Designing an antibody Fv against SdhE

The target is FAD assembly factor SdhE from a Deltaproteobacteria bacterium.

Target sequence: MDEERDIIIKKIRFHASKRSSLELELVLNRFLDRCLESFDCDELLSVEKLLSVDDLELSKAIFRKKSPPVEMEHGLWQRILDSIYEDE

Starting Fv, numbered sequentially along each chain: VH: EVQLQQFGAELVKPGASVKISCKASGYTLIFQRYDWVKQSHGKSLEWIGDILSVLAIAVYNQKFKGKATLTVDKSSSTAYMELRSLTSEDTAIYYCAREYRYYLKHWGQGTSVTVSS VL: DIVMTQSPSSLSVSAGEKVTMSCKSSQSLFDYYIGENDLAWYQQKPGQPPKLLISGASTRQSGVPDRFTGSGSGTDFTLTISSVQAEDLAVYYCQNVLSVPYTFGAGTKLELK

A model of the two together, with the target as the first chain:
Amino acid sequence: MDEERDIIIKKIRFHASKRSSLELELVLNRFLDRCLESFDCDELLSVEKLLSVDDLELSKAIFRKKSPPVEMEHGLWQRILDSIYEDE
Amino acid sequence: EVQLQQFGAELVKPGASVKISCKASGYTLIFQRYDWVKQSHGKSLEWIGDILSVLAIAVYNQKFKGKATLTVDKSSSTAYMELRSLTSEDTAIYYCAREYRYYLKHWGQGTSVTVSS
Amino acid sequence: DIVMTQSPSSLSVSAGEKVTMSCKSSQSLFDYYIGENDLAWYQQKPGQPPKLLISGASTRQSGVPDRFTGSGSGTDFTLTISSVQAEDLAVYYCQNVLSVPYTFGAGTKLELK
């Protein structure tokens, strides 16, 4: 359980850091820095699925404040959108 | 504090084009959305469209597609709107505004465009 | 397009009176992802750009006096000024912030007698 969680967390951090857009990388890293340690298993899996979305589609969803491009909890998506702003 | 600078007046002939600017200064976010709003004399406000500085993607009110073109220069923090094929119906004050947390919090002073023969 | 209908078109009142103005949208403005109504109120004084007063239908912006109150939900919204002062002479606009195009109402002009 803890080992599997650690593997998922490392994959999430890796994929968030490998974006082609500085702006997207900054938002994702801010989101993870704020929230990642508190996630349950379902939240971790949702984030992992989100990070499999290509940069253009993900950037449009985030910066145009659209619906999430994958199935996920509304509260979790809102926390991602809130990470556009430094002051939460 | 964010300030949006617009220049005050443009007098143009029918059929011409005009390009107006909106320069942001003060605290700036990486993810800036500039909105443009038309106000004809004595009339309500009309939302023209917006542009995100990230990706430089514009979204338009269908009414203004073909009339307005929105661009942004990220290095100078300046948004632009070009109005083409001007007619007397385009005579108005044109505001730029900058979105913060979904709402138009910061407004320029407006550019008055007068179309006359 | 979401149509924003404001009423009345103008109000003429004495200083110190309470005023109430209406904004109705053709569709609900409730934003499921934010959990609030995406409705803004603006004040525009002569010769000035609009000024954001109220966000989220009811959240007063910093520096806006307590006499301004936004209320309502769904399709019916109200701006109330509890005791009108001379500096409140303006046109008040509501705006749909839920979906493009972000339409404005026609405005309510507030005048003092």

All structures and outcomes described here are a model's predictions, and none has been verified by measurement.

The first trial changes heavy-chain tyrosine 102 to lysine, in CDR-H3, and is predicted to weaken binding relative to the starting design. The tyrosine only grazes target Lys65, Leu81 and Tyr85. A positive charge near Lys65 could be unwelcome, but the variant cannot be placed reliably, so that is conjecture. The starting design remains the current lead.

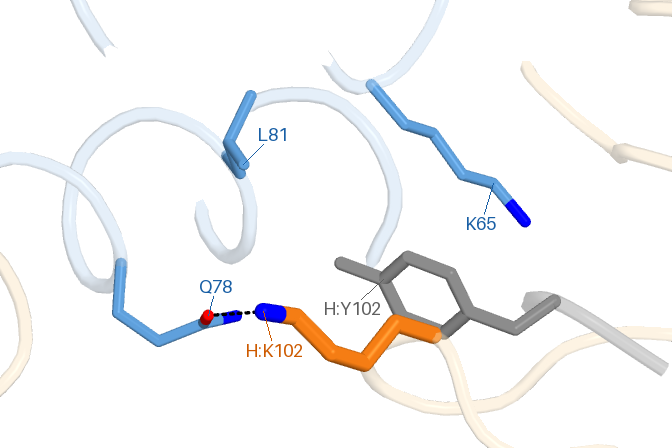
Heavy-chain tyrosine 102 (gray) to lysine (orange), with target Lys65, Gln78 and Leu81 in blue. These views use one predicted model apiece and draw its polar contacts as dashes; the text follows the consensus of the predictions, so the two can differ.

Next door, heavy-chain arginine 101 to methionine is predicted to be deleterious and is dropped. The arginine lies against target Tyr85 and Glu88, with a backbone hydrogen bond to Tyr85 and a salt bridge to Asp87. Methionine cannot form that bridge and may offer nothing in return, though its own placement is uncertain.

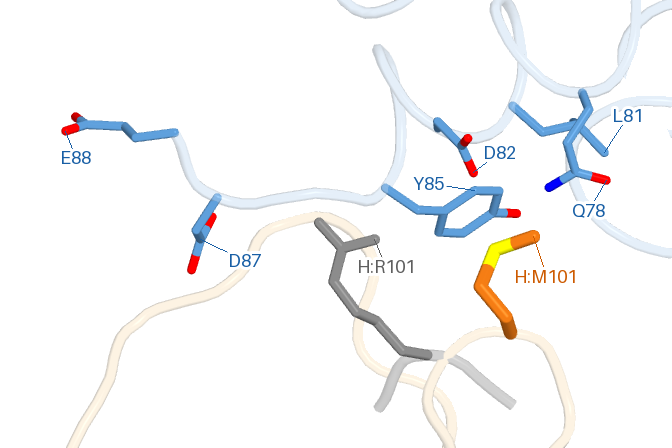
Heavy-chain arginine 101 to methionine, near target Tyr85, Asp87 and Glu88.

Heavy-chain tyrosine 27 and isoleucine 30, in CDR-H1, then both change to lysine, along with aspartate 50 to tryptophan in CDR-H2. The prediction is weaker binding, so the current lead stands. Of the original residues, Tyr27 hydrogen-bonds to target Glu86, Ile30 rests on target Glu23, and Asp50 pairs with target Arg64. Losing that salt bridge is a plausible cost, but there is no dependable structure and no single change can be blamed.

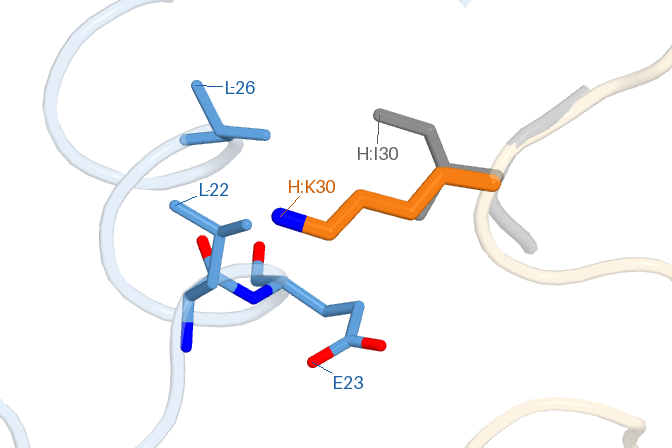
Heavy-chain isoleucine 30 to lysine, laid onto the earlier pose beside target Leu22, Glu23 and Leu26.

In CDR-L1, light-chain isoleucine 34 to serine is predicted to be neutral and is not kept. Either side chain merely brushes target Gln78, so there seems little to gain or lose.

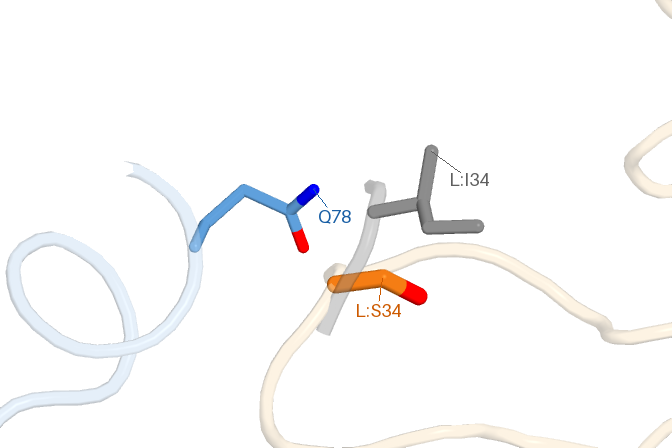
Light-chain isoleucine 34 to serine, beside target Gln78.

Changing heavy-chain tyrosine 102 to alanine is predicted to weaken binding, and the tyrosine stays. The variant's pose is unresolved. Since alanine adds no charge, this result and the lysine one together suggest that the tyrosine itself matters, more than its faint contacts explain.

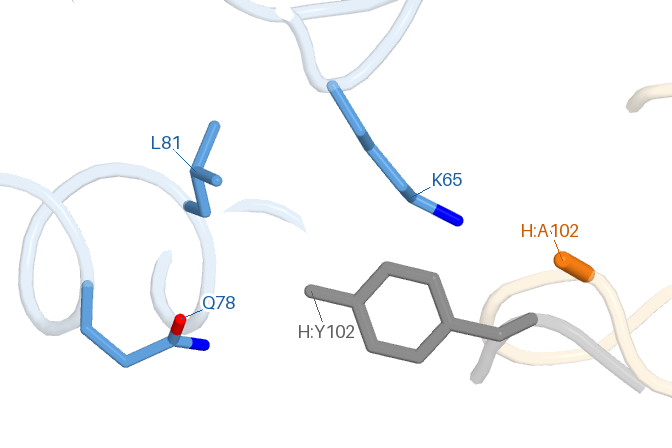
Heavy-chain tyrosine 102 to alanine, laid onto the earlier pose with target Lys65, Gln78 and Leu81.

Heavy-chain arginine 101 to tyrosine is predicted to strengthen binding, and this design becomes the current lead. The salt bridge to target Asp87 goes, but the ring lies against helical residues Leu81, Asp82 and Tyr85 and hydrogen-bonds to Asp82. A flat surface with a polar tip probably supplies what methionine could not. Elsewhere, heavy-chain Tyr102 settles onto target Phe63 and Leu81 and light-chain Ile34 onto target His74, while heavy-chain Tyr27 loses its bond to target Glu86.

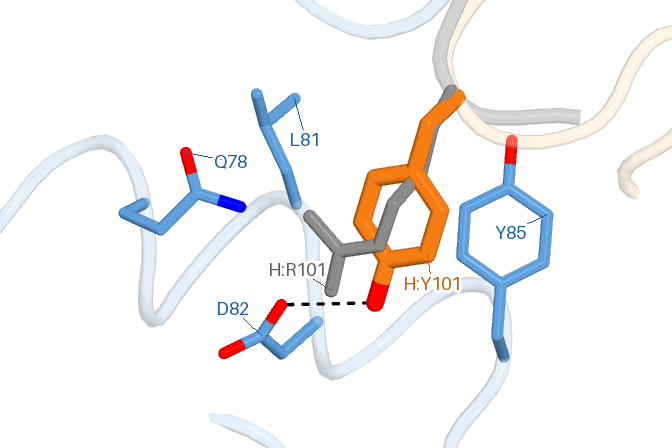
Heavy-chain arginine 101 to tyrosine, with the old binder laid onto the new pose by target Leu81, Asp82 and Tyr85.

The next trial combines heavy-chain arginine 33 to isoleucine in CDR-H1, heavy-chain leucine 55 to phenylalanine in CDR-H2, and light-chain tyrosine 33 to phenylalanine in CDR-L1. Together they are predicted to be beneficial, and all are carried forward. Where the arginine only skimmed target Phe63 and Arg64, isoleucine packs against Phe63, plausibly a better match than a positive charge beside Arg64. Heavy-chain Phe55 covers target Asp55, Leu56 and Ser59, whereas leucine met Ser21 and Asp55. Light-chain Phe33 keeps target Ser67 and Pro68 but gives up His74, Trp77 and a hydrogen bond to the Met72 backbone.

The pose also shifts: heavy-chain Leu29 moves onto target Glu23, Leu26 and Val27, taking over from heavy-chain Ile30 and Phe31 on that helix. The gain cannot be assigned to any one change.

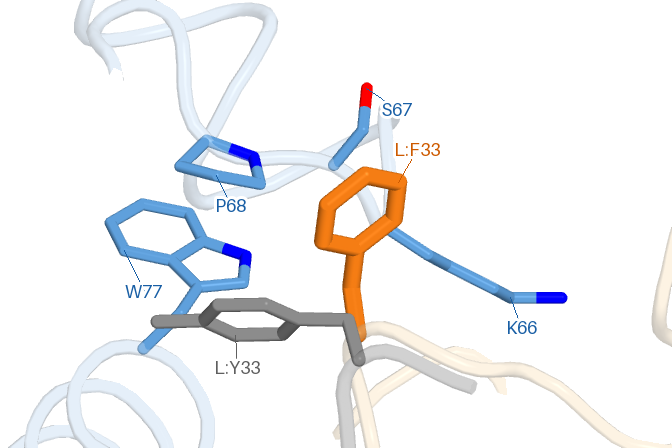
Light-chain tyrosine 33 to phenylalanine, with the old binder laid onto the new pose by target Ser67, Pro68 and Trp77.

Heavy-chain phenylalanine 31 to leucine, valine 54 to methionine and isoleucine 57 to aspartate are jointly predicted to strengthen binding, and become part of the current lead. Position 31 has no persistent contact before or after, so the CDR-H2 pair is the likelier source, though neither is tested alone. Valine hardly reached the target, while the longer methionine fits against its Ser21, Glu23, Leu24 and Phe63. Asp57 retains a backbone hydrogen bond to target Arg64, adds a salt bridge to it, and touches target Leu56. A little contact with target Lys65 and Lys66 is lost.

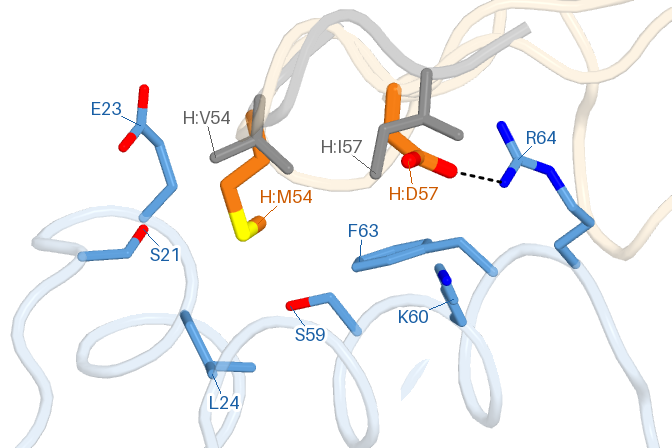
Heavy-chain valine 54 to methionine and isoleucine 57 to aspartate, with target Ser21, Glu23, Leu24, Phe63 and Arg64.

Light-chain glutamine 61 to alanine, in CDR-L2, leaves predicted binding about the same and is not adopted. Neither residue steadily engages the target, and new contacts between heavy-chain Tyr100 and target Glu88 bring no evident benefit.

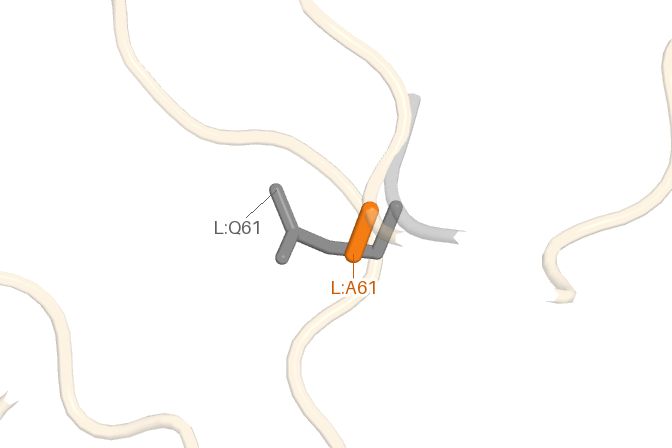
Light-chain glutamine 61 to alanine, with no target residue close enough to draw.

Heavy-chain isoleucine 30 and alanine 58 each change to threonine, together with light-chain isoleucine 34 to phenylalanine. The set is predicted to be neutral, and the current lead holds. Thr30 extends from target Tyr85 to Ile84 and hydrogen-bonds to Glu88, while position 58, in CDR-H2, stays at the fringe of target Arg64. Phe34 spreads from target Lys66 to Lys65, Trp77 and Leu81, and its backbone bond moves from Gln78 to His74. These gains may be offset as light-chain Tyr32 leaves target His74 and light-chain Val97 loses its backbone bond to target Lys66.

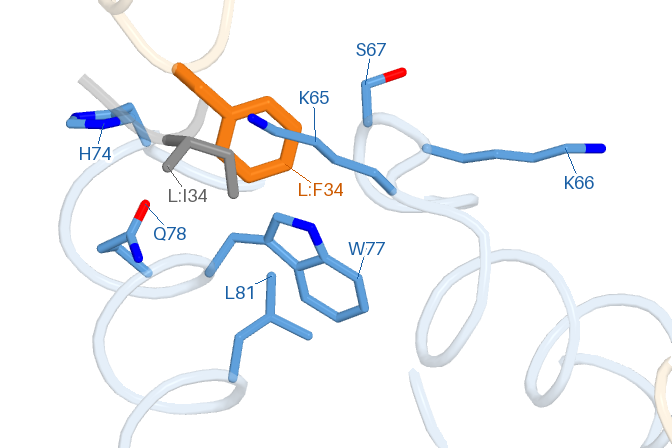
Light-chain isoleucine 34 to phenylalanine, among target Lys65, Lys66, His74, Trp77 and Leu81.

Heavy-chain isoleucine 30 to threonine returns, now with heavy-chain glutamine 32 to histidine and light-chain glycine 35 to lysine. This combination is predicted to be deleterious and is set aside. Thr30 trades target Tyr85 for a hydrogen bond to Glu23, His32 loses the glutamine's contact with target Phe63, and Lys35 scarcely reaches target His74. Heavy-chain Leu29 and Met54 also shed contacts, so looser packing is a reasonable explanation.

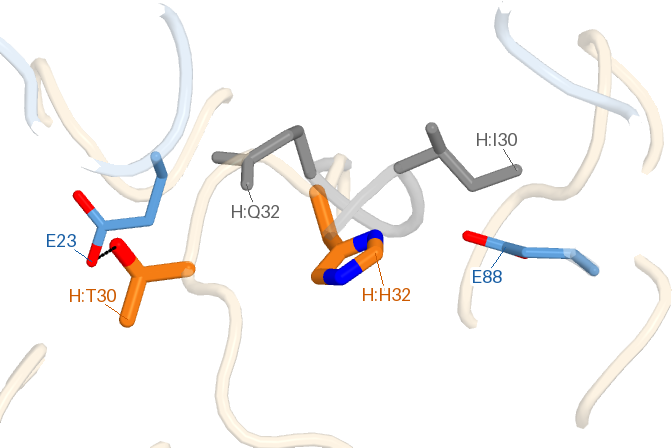
Heavy-chain isoleucine 30 to threonine and glutamine 32 to histidine, with the old binder laid onto the new pose near target Glu23 and Glu88.

With heavy-chain threonine 28 to isoleucine, heavy-chain tyrosine 102 to tryptophan and light-chain isoleucine 34 to phenylalanine, binding is predicted to be essentially unchanged, and none is kept. Ile28 just brushes target Glu88. Trp102 preserves the tyrosine's hydrogen bond to the target Ile62 backbone and picks up Lys65, but no longer packs against Ile62, Phe63 or Lys66. Phe34 again reaches target Trp77 and Leu81 while other light-chain contacts fall away, so gains and losses appear to cancel.

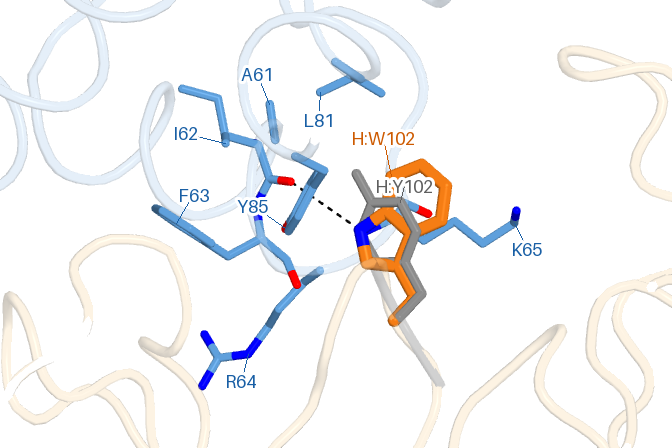
Heavy-chain tyrosine 102 to tryptophan, with target Ile62, Phe63, Arg64, Lys65 and Leu81.

Within CDR-H2, heavy-chain leucine 52 to asparagine, methionine 54 to valine and phenylalanine 55 to methionine are predicted to weaken binding greatly, and are discarded. Asn52 exchanges packing against target Ser59 and Phe63 for a hydrogen bond to the Phe63 backbone. Val54 loses target Ser21 and Leu24, and Met55 slides off target Asp55 and Leu56 toward Lys60, Phe63 and Arg64. The binder shifts, and heavy-chain Leu29 leaves its helix. The loop's large nonpolar side chains probably hold the pose together.

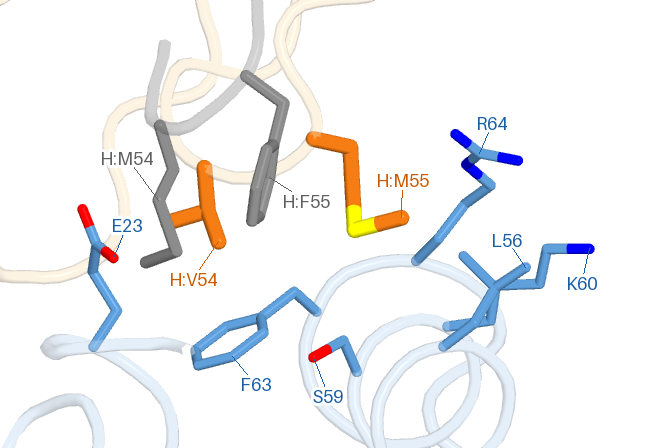
Heavy-chain phenylalanine 55 to methionine and methionine 54 to valine, with the old binder laid onto the new pose by target Glu23, Leu56, Ser59 and Phe63.

Another trial changes heavy-chain isoleucine 30 to proline, heavy-chain phenylalanine 55 to tyrosine and light-chain phenylalanine 33 to valine. The predicted effect is deleterious, leaving the current lead in place. Pro30 moves from target Tyr85 to Glu23 and Leu26, Tyr55 loses target Ser59, and the smaller Val33 keeps target Ser67 but misses Pro68. Reduced packing may be responsible, as may proline's restriction of the backbone.

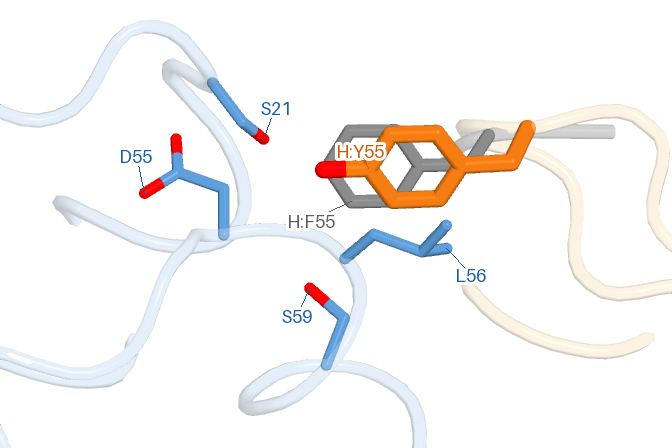
Heavy-chain phenylalanine 55 to tyrosine, near target Ser21, Asp55, Leu56 and Ser59.

Heavy-chain isoleucine 33 to alanine, aspartate 50 to glutamine and methionine 54 to alanine are predicted to weaken binding and are not retained. Ala33 still meets target Phe63, but the salt bridge to target Arg64 becomes an ordinary hydrogen bond, and Ala54 reaches only target Glu23. The pose shifts, drawing heavy-chain Leu29 off target Glu23 and Val27. Lost charge and lost bulk could both contribute.

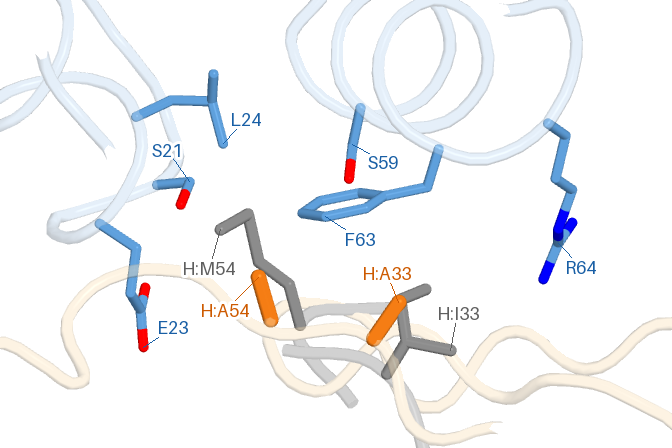
Heavy-chain methionine 54 and isoleucine 33 to alanine, with target Ser21, Glu23, Leu24 and Phe63.

Made on its own, heavy-chain tyrosine 102 to tryptophan is predicted to be deleterious, so tyrosine remains. The tyrosine nestles among target Ile62, Phe63, Arg64, Lys66 and Leu81, whereas tryptophan meets only Lys65 and Leu81 and here lacks the bond to the Ile62 backbone. Light-chain Ile34 and Asp38 also lose packing against target Lys66. The larger ring seems to fit poorly, and its companions in the earlier neutral trial may have compensated.

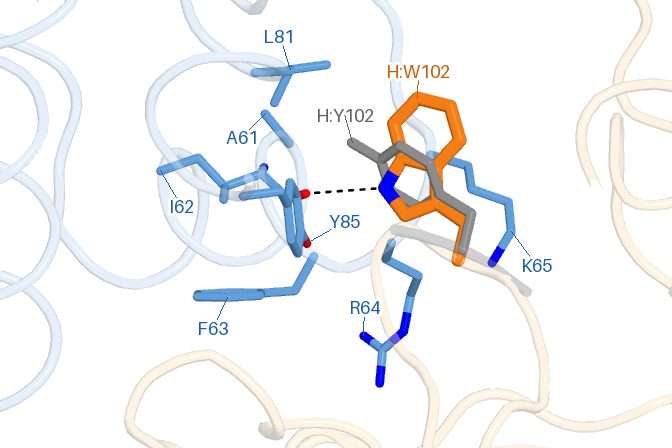
Heavy-chain tyrosine 102 to tryptophan, beside target Ile62, Phe63, Lys65 and Leu81.

The best design overall is predicted to bind far more strongly than the start, with a confidently modelled interface. It carries heavy-chain Leu31, Ile33, Met54, Phe55, Asp57 and Tyr101, and light-chain Phe33.

Final sequence: VH: EVQLQQFGAELVKPGASVKISCKASGYTLILQIYDWVKQSHGKSLEWIGDILSMFADAVYNQKFKGKATLTVDKSSSTAYMELRSLTSEDTAIYYCAREYYYYLKHWGQGTSVTVSS VL: DIVMTQSPSSLSVSAGEKVTMSCKSSQSLFDYFIGENDLAWYQQKPGQPPKLLISGASTRQSGVPDRFTGSGSGTDFTLTISSVQAEDLAVYYCQNVLSVPYTFGAGTKLELK

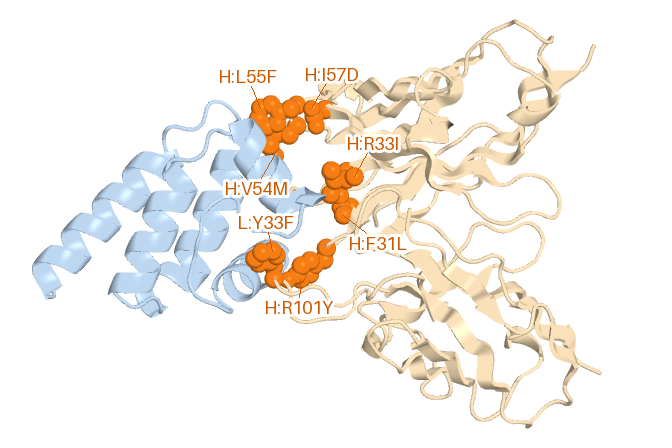
The whole final complex, with the target pale blue, the binder pale orange and side chains that differ from the start as orange spheres.

The predictions favor a binder that surrounds target Phe63 with heavy-chain Gln32 and nonpolar side chains at 33, 52 and 54, the last long enough to reach target Leu24. Heavy-chain Phe55 and Leu29 extend this packing along the target's helices, and acidic residues at heavy-chain 50 and 57 pair with target Arg64. The clearest evidence, from single changes, is for tyrosine at heavy-chain 101 and 102, where the rings meet target Leu81 and hydrogen bonds form to target Asp82 and the Ile62 backbone. Light-chain Tyr32, Phe33, Ile34 and Asp38 cover the target loop from Lys66 to His74.

The predictions disfavor methionine at heavy-chain 101 and lysine, alanine or tryptophan alone at 102. They also disfavor combinations that trim the nonpolar side chains of CDR-H2 or remove the charge at heavy-chain 50, while extra contacts with target Glu88 bring no clear gain.